Designing a minibinder against a Rubellimicrobium WGR domain-containing protein

A phenylalanine on a loop, between a histidine and the start of a helix, marks the middle of this site on a WGR domain-containing protein from Rubellimicrobium. The binder is a helical miniprotein of 83 residues.

Target sequence: MRFYREHRGFEVHLGEAPRTSDAGGVTWLVRGYGKDRANGVAPSRQEAFTAASAAIDRIEDDPYRFPVNLVGYPRESEGDVVTRDGEVLGRWRMSDDEALEMVEFIPEGADDVLFRDHFIGVLCATIQDWYEGRESR

Starting binder: MEKKEIFKEIKELLLELLEYYPNKGETRELRREVRNINDGNIRKIKKRLGTIFDSIYRGDYDDSIKKIAKRISKLVMILVMQD

Structure prediction before any mutation:
Amino acid sequence: MRFYREHRGFEVHLGEAPRTSDAGGVTWLVRGYGKDRANGVAPSRQEAFTAASAAIDRIEDDPYRFPVNLVGYPRESEGDVVTRDGEVLGRWRMSDDEALEMVEFIPEGADDVLFRDHFIGVLCATIQDWYEGRESR
Amino acid sequence: MEKKEIFKEIKELLLELLEYYPNKGETRELRREVRNINDGNIRKIKKRLGTIFDSIYRGDYDDSIKKIAKRISKLVMILVMQD
Repeated sequence: MRFYREHRGFEVHLGEAPRTSDAGGVTWLVRGYGKDRANGVAPSRQEAFTAASAAIDRIEDDPYRFPVNLVGYPRESEGDVVTRDGEVLGRWRMSDDEALEMVEFIPEGADDVLFRDHFIGVLCATIQDWYEGRESR
Repeated sequence: MEKKEIFKEIKELLLELLEYYPNKGETRELRREVRNINDGNIRKIKKRLGTIFDSIYRGDYDDSIKKIAKRISKLVMILVMQD
């Protein structure tokens, strides 16, 4: 396997398929954020990259791709906060305070913001720890 | 906390966090800016932190790295709220 091209922050690696069949082909591997994310075989390098790109798109367009997801972010200014399994934990919204530039989390059934953060990566990690910590973490 | 103390703690935590990354490219640039963190460059540093913290959440990093990121974010919030 050798690095071929990047797509949306993921690496696409290509290699030769085993020649145990008449098809002969190209293996492809998607790596992202320290892990193998998808793999497959295709008849050509171009078809392999097309397939790998589609796999990356399915990953990144999945609204439930992370343990905690901000549905609609950043295109929308508010939305649901959902787990990978589809459980709604509450709502997120952009802060109205322009100076703060924060994203806010309001738990389901709550009236007030529980967490806010400048960084969605930290916000989501905080929500995840809070959610999992309710189960005696 | 005084603003100077906040900058000192952010600097220390960021330099610790950045030890988990190769010292090249954008990470090298960030290390330079962090060593002289101040009112003039905090907004630029904040932007670069966003990419790093998204990578931490998306990746399979241990809890100690995540705790450092959370502490840095809290200090940034305190700093912004003092203005």

All structures and all changes in binding described here come from computation, and none has been checked by experiment.

At the start, the binder's third and fourth helices lie against target His118, Phe119 and the helix carrying Gly121, Val122 and Ala125. Substitutions are always in the binder, and each design is made from, and compared with, the working design, the best one so far.

1. Glu26→Ile/Arg58→Ala/Lys70→Phe/Met81→Leu is predicted to stabilize the complex and becomes the working design. On helix 2, Ile26 reaches target Phe3 and Glu11, where glutamate had no lasting contact. On helix 3, Ala58 keeps target Phe66 and gives up arginine's bonds to Tyr33 and Glu60, but also removes a positive charge near target Arg65. On helix 4, Phe70 trades a salt bridge with target Asp129 for packing on Val122, while position 81 still only grazes target Leu100. The credit cannot be divided among the four.

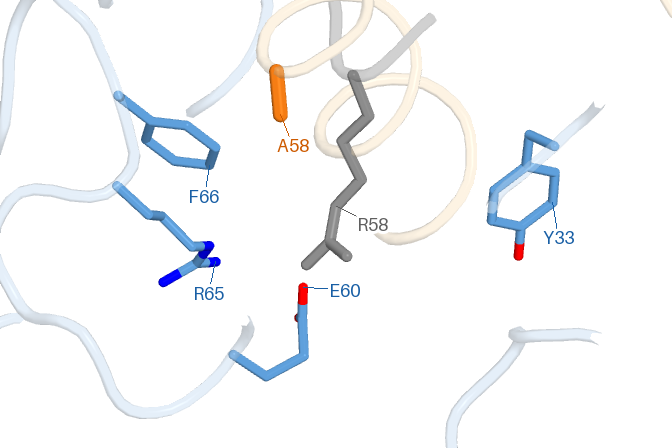
Arg58→Ala near target Tyr33, Glu60, Arg65 and Phe66, with the old side chain gray, the new one orange and the target blue. Throughout, dashed lines are the polar contacts of just the one model drawn; the text follows the consensus of the predictions, so the two can differ.

2. Ser73→Thr is predicted to be very harmful, leaving no reliable pose. This helix 4 serine hydrogen-bonds to target Asp117 and sits against Phe119 and Val122. Threonine keeps the hydroxyl, so its extra methyl group probably does not fit.

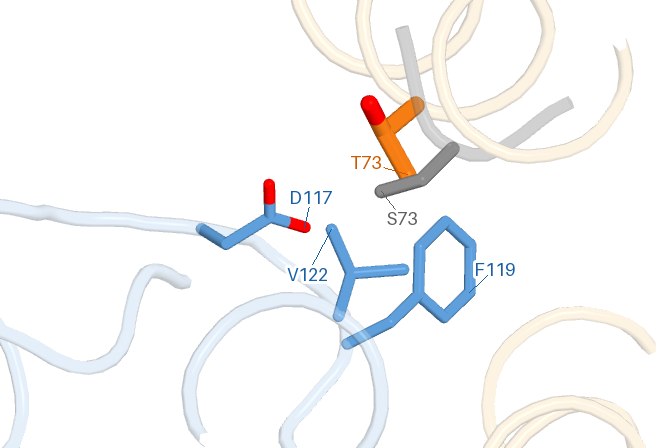
Ser73→Thr with target Asp117, Phe119 and Val122.

3. With Pro22→Asp/Lys46→Gln/Phe53→Lys, predicted affinity decreases sharply and the binder cannot be placed with confidence. Pro22, in a loop, rested on target Gly34. On helix 3, Lys46 formed a salt bridge with target Glu101 and a hydrogen bond to His118, while Phe53 covered Phe119 and Val122. Putting a charge on that hydrophobic pair looks costly, though any of the three could contribute.

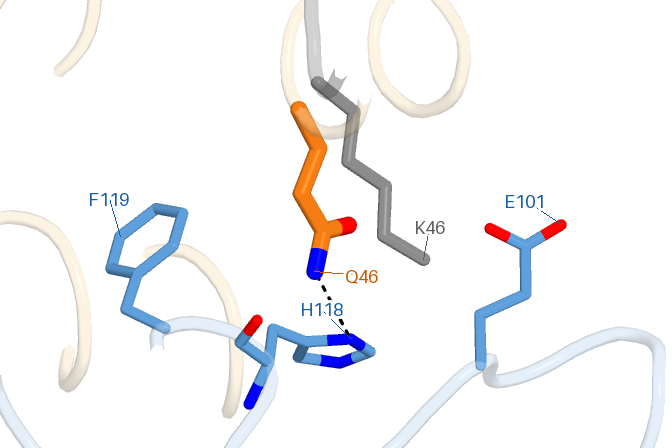
Lys46→Gln with target Glu101, His118 and Phe119.

4. Tyr21→Asp/Arg48→Lys/Phe53→Tyr/Asp60→Gln underperforms badly in silico. Loop residue 21 loses target Tyr33, position 48 loses its faint touch on the same ring, and loop residue 60 gives up a salt bridge with target Lys35. Tyr53 still packs on target Phe119 and Val122, although its hydroxyl may be awkward to bury. Several small losses may be adding up.

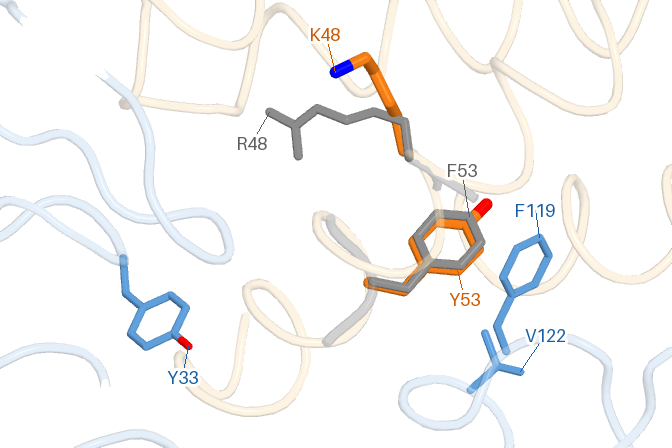
Phe53→Tyr and Arg48→Lys with target Tyr33, Phe119 and Val122.

5. Lys46→Pro is predicted to destabilize the complex. Proline still meets target Phe119, but the bonds to Glu101 and His118 are gone, and a new salt bridge from binder Asp60 to target Arg37 does not compensate. Lysine seems suited here because its chain lies along the rings while its charge reaches the acid; proline may also disturb the helix.

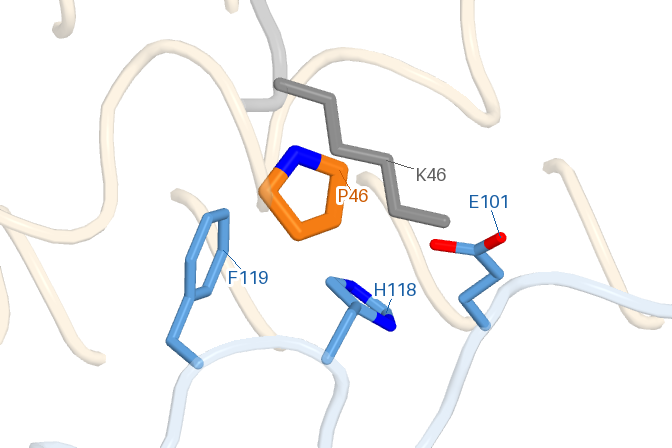
Lys46→Pro with target Glu101, His118 and Phe119.

6. Predicted affinity falls steeply with Tyr57→Trp, and no dependable pose emerges. This helix 3 tyrosine fits among target Phe66, Pro67, Gly121, Cys124, Ala125 and Gln128, hydrogen-bonding to Gln128 and the Val68 backbone. The larger indole is probably too bulky for that space.

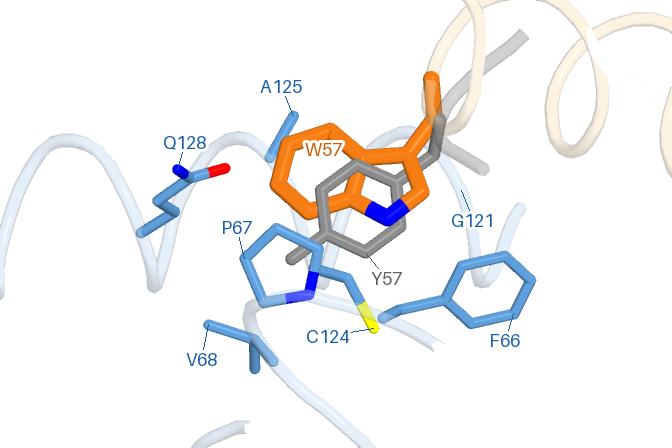
Tyr57→Trp among target Phe66, Pro67, Val68, Gly121, Cys124, Ala125 and Gln128.

7. Tyr21→Leu/Ile26→Glu/Tyr57→Phe/Ala58→Tyr leaves predicted affinity about unchanged and is not kept. Positions 21 and 26 lose their target contacts, and Phe57, lacking a hydroxyl, simply packs on target Gly121, Val122 and Ala125. Tyr58 spreads over target Tyr33, Phe66 and Gly121, with a backbone hydrogen bond to Arg37. The pose shifts and binder Lys46 loses its hydrogen bond to target His118, so gains and losses appear to cancel.

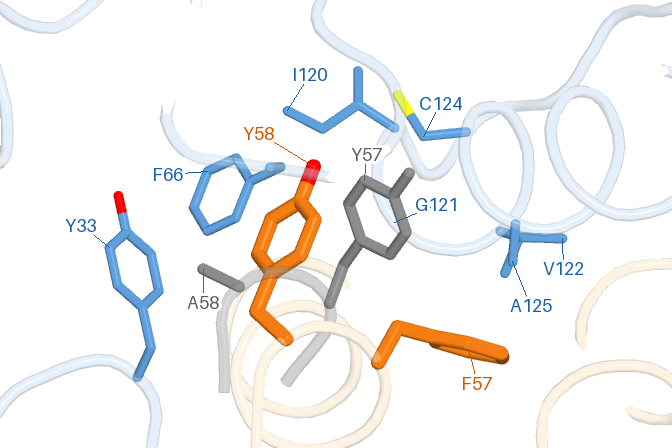
Tyr57→Phe and Ala58→Tyr with target Tyr33, Phe66 and the helix from Ile120 to Ala125.

8. Leu49→Trp/Asp54→Asn/Tyr57→Asn is predicted to be severely harmful, with no credible docking. All three sit on helix 3, where Leu49 packed on target Phe119, Asp54 hydrogen-bonded to the target Gly121 backbone, and Tyr57 made its broad set of contacts. Tryptophan could crowd Phe119, and asparagine may be a weaker partner for a backbone amide than aspartate, but this design cannot separate the causes.

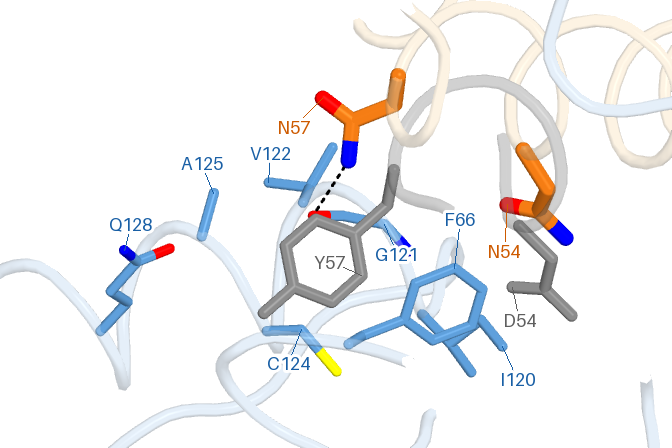
Tyr57→Asn and Asp54→Asn with target Phe66, Gln128 and the helix from Ile120 to Ala125.

9. Ala58→Gln underperforms in silico. Both residues pack on target Phe66, so the contacts do not explain the drop. The longer polar side chain finds no new partner.

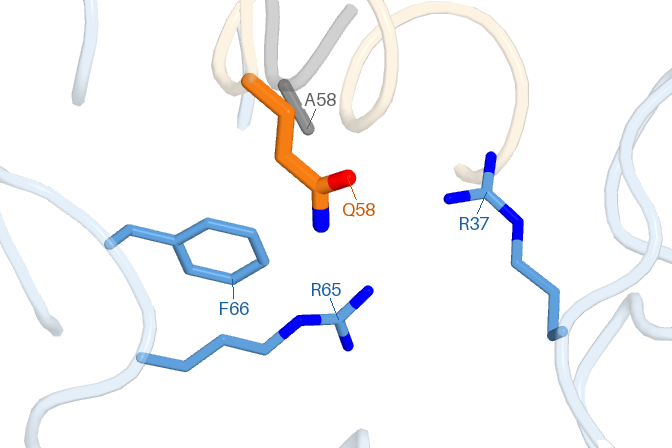
Ala58→Gln near target Arg37, Arg65 and Phe66, with the old binder laid onto the new pose.

10. Tyr57→Asn alone is predicted to be harmless, though not enough of a gain to be adopted. Asparagine retains target Phe66, Cys124 and the hydrogen bond to the Val68 backbone. Binder Asp54 loses its hold on target Gly121 and Phe66, while binder Asp60 gains a salt bridge with target Arg37. The ring is apparently dispensable, which points to the other substitutions, or the combination, in design 8.

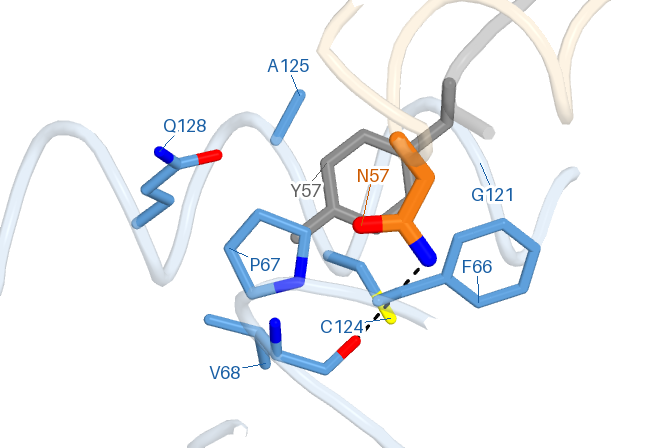
Tyr57→Asn among target Phe66, Pro67, Val68, Gly121, Cys124, Ala125 and Gln128.

11. Predicted affinity decreases with Tyr21→Pro. The loop loses its packing on target Tyr33. Since design 7 tolerates that loss alongside other changes, proline's restriction of the backbone may also matter.

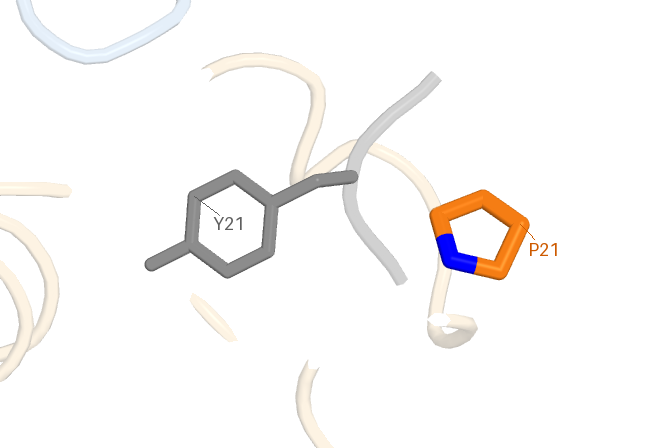
Tyr21→Pro, with the old binder laid onto the new pose and no target residue close enough to draw.

12. Asp54→Tyr is predicted to be harmful. Tyrosine packs on target Phe66 and Ile120 and hydrogen-bonds to Arg65, but gives up the bond to the Gly121 backbone, and binder Tyr21 leaves target Tyr33. A small carboxylate probably suits the start of the target helix better than a bulky ring does.

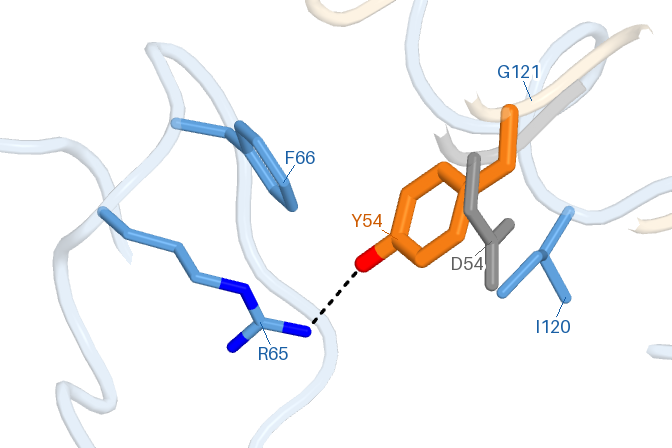
Asp54→Tyr with target Arg65, Phe66, Ile120 and Gly121.

13. Tyr57→Lys outperforms the working design in silico and replaces it. Lysine touches only target Phe66 and Cys124, without tyrosine's hydrogen bonds, and binder residues 21, 26 and 54 each shed a contact. The contacts therefore do not account for the gain; a slender, flexible chain may just be easier to accommodate.

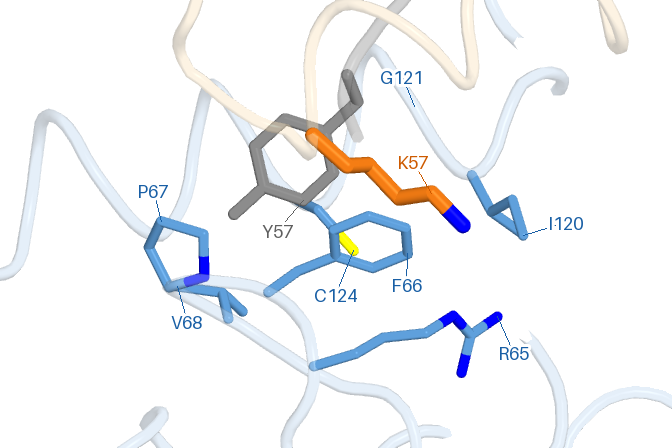
Tyr57→Lys with target Arg65, Phe66, Pro67, Val68, Ile120, Gly121 and Cys124.

14. Phe53→Arg is predicted to destabilize the complex greatly, and the model finds no convincing pose. A charged group replaces the ring that covered target Phe119 and Val122. This supports the suspicion from design 3 that position 53 needs to be hydrophobic.

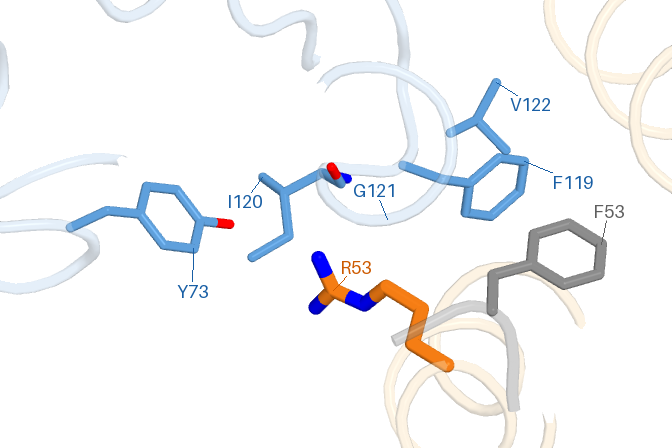
Phe53→Arg near target Tyr73 and Phe119 through Val122, with the variant laid onto the earlier design's pose.

15. Val76→Gln lowers predicted affinity. The helix 4 valine packed on target His118 and Phe119, which glutamine hardly reaches. Binder Phe53 also loses target Val122, and binder Val80 loses His118, suggesting that a polar group here loosens the surrounding hydrophobic cluster.

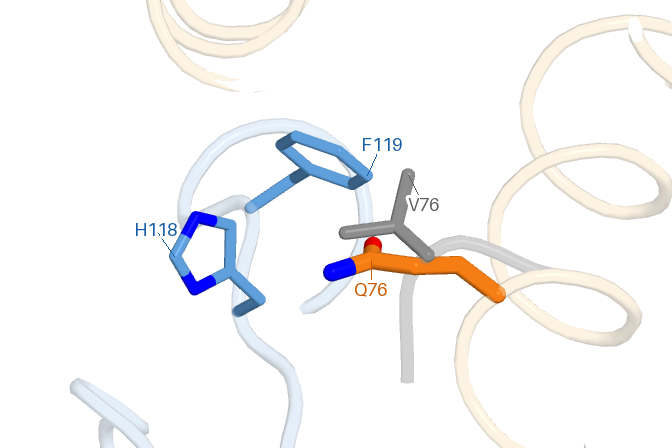
Val76→Gln with target His118 and Phe119.

16. Tyr21→Phe/Lys57→Met/Val76→Phe is predicted to be helpful and is carried forward. Phe21 packs on target Tyr33, where the tyrosine had come to do little more than brush Gly34. Met57 lies across target Phe66, Gly121, Val122 and Ala125, and Phe76 meets Phe119. Binder Ile26 and Thr51 gain packing too, although binder Lys66 loses a salt bridge with target Asp129. Better nonpolar coverage is a plausible cause, but no single substitution can claim it.

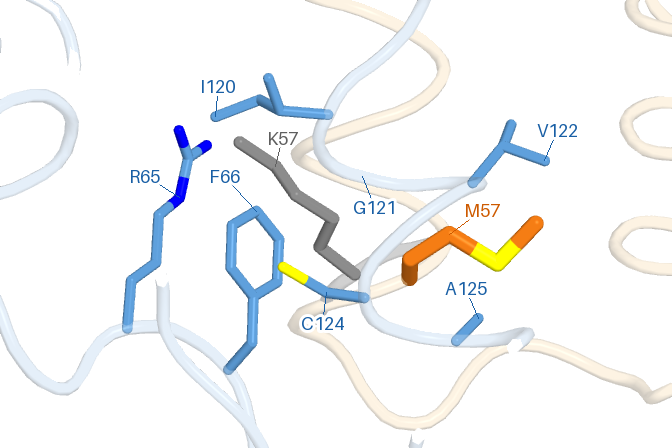
Lys57→Met with target Arg65, Phe66 and the helix from Ile120 to Ala125.

17. Leu49→Lys causes a large decrease in predicted affinity, and no trustworthy pose remains. Leucine packed against target Phe119. As at position 53, a charge probably cannot replace a hydrophobic contact with that ring, even with target Glu101 nearby.

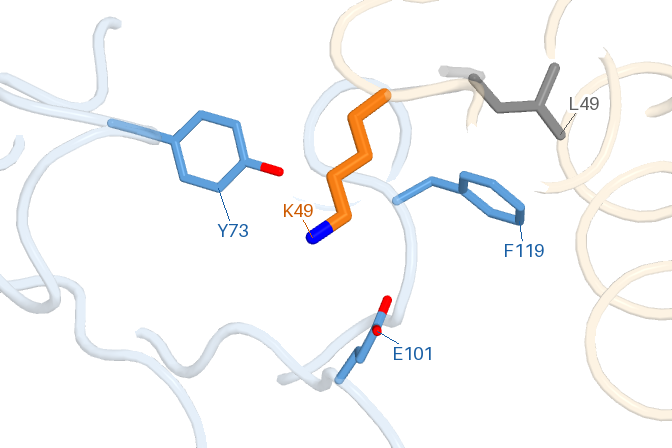
Leu49→Lys near target Tyr73, Glu101 and Phe119.

18. Predicted affinity increases with Phe70→Arg, which becomes the working design. Arginine gives up target Val122 but keeps Ala125 and forms a salt bridge with Asp129, as the starting lysine did. That bridge likely outweighs the lost packing, as well as the contacts lost elsewhere between binder Asp54 and target Arg65 and between binder Met57 and target Phe66.

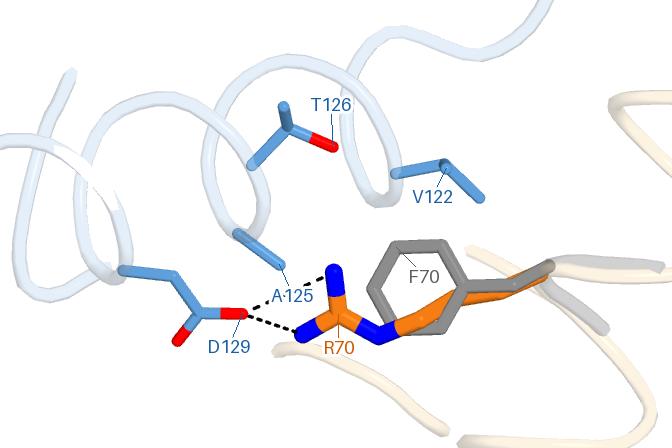
Phe70→Arg with target Val122, Ala125, Thr126 and Asp129.

Design 18 is the best overall. It has a confidently modelled interface and far outperforms the start in silico, carrying Tyr21→Phe/Glu26→Ile/Tyr57→Met/Arg58→Ala/Lys70→Arg/Val76→Phe/Met81→Leu.

Final binder: MEKKEIFKEIKELLLELLEYFPNKGITRELRREVRNINDGNIRKIKKRLGTIFDSIMAGDYDDSIKKIARRISKLFMILVLQD

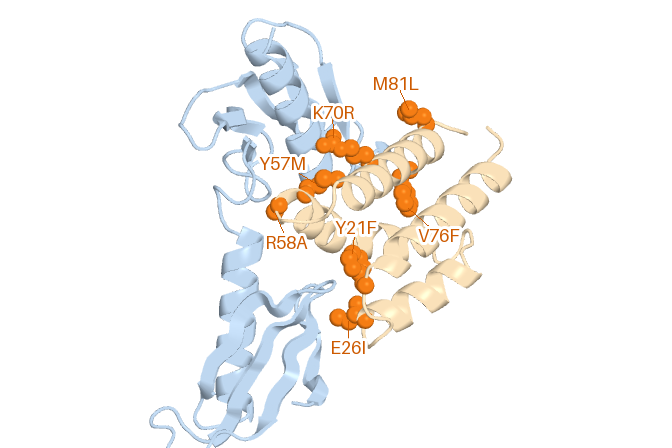
The whole final complex, target pale blue and binder pale orange, with side chains that differ from the start as orange spheres.

The predictions favor a hydrophobic collar around target Phe119 and Val122, built from binder Leu49, Phe53 and a nonpolar residue at 76, with a small serine at 73 bonding to target Asp117. Around it, they favor matched polar partners: binder Lys46 for target Glu101 and His118, Arg70 for target Asp129, and Asp54 for the target Gly121 backbone. Binder position 57 accepts varied chemistry, with the flexible lysine and methionine appearing in improved designs, and alanine does better than glutamine at 58. Binder Phe21 and Ile26 extend the interface to target Tyr33 and the strand around Glu11, though their individual value is less certain. The changes to avoid, by these predictions, are positive charge at binder positions 49 or 53, glutamine at 76, even threonine's extra bulk at 73, tyrosine at 54, tryptophan at 57, and proline at 21 or 46.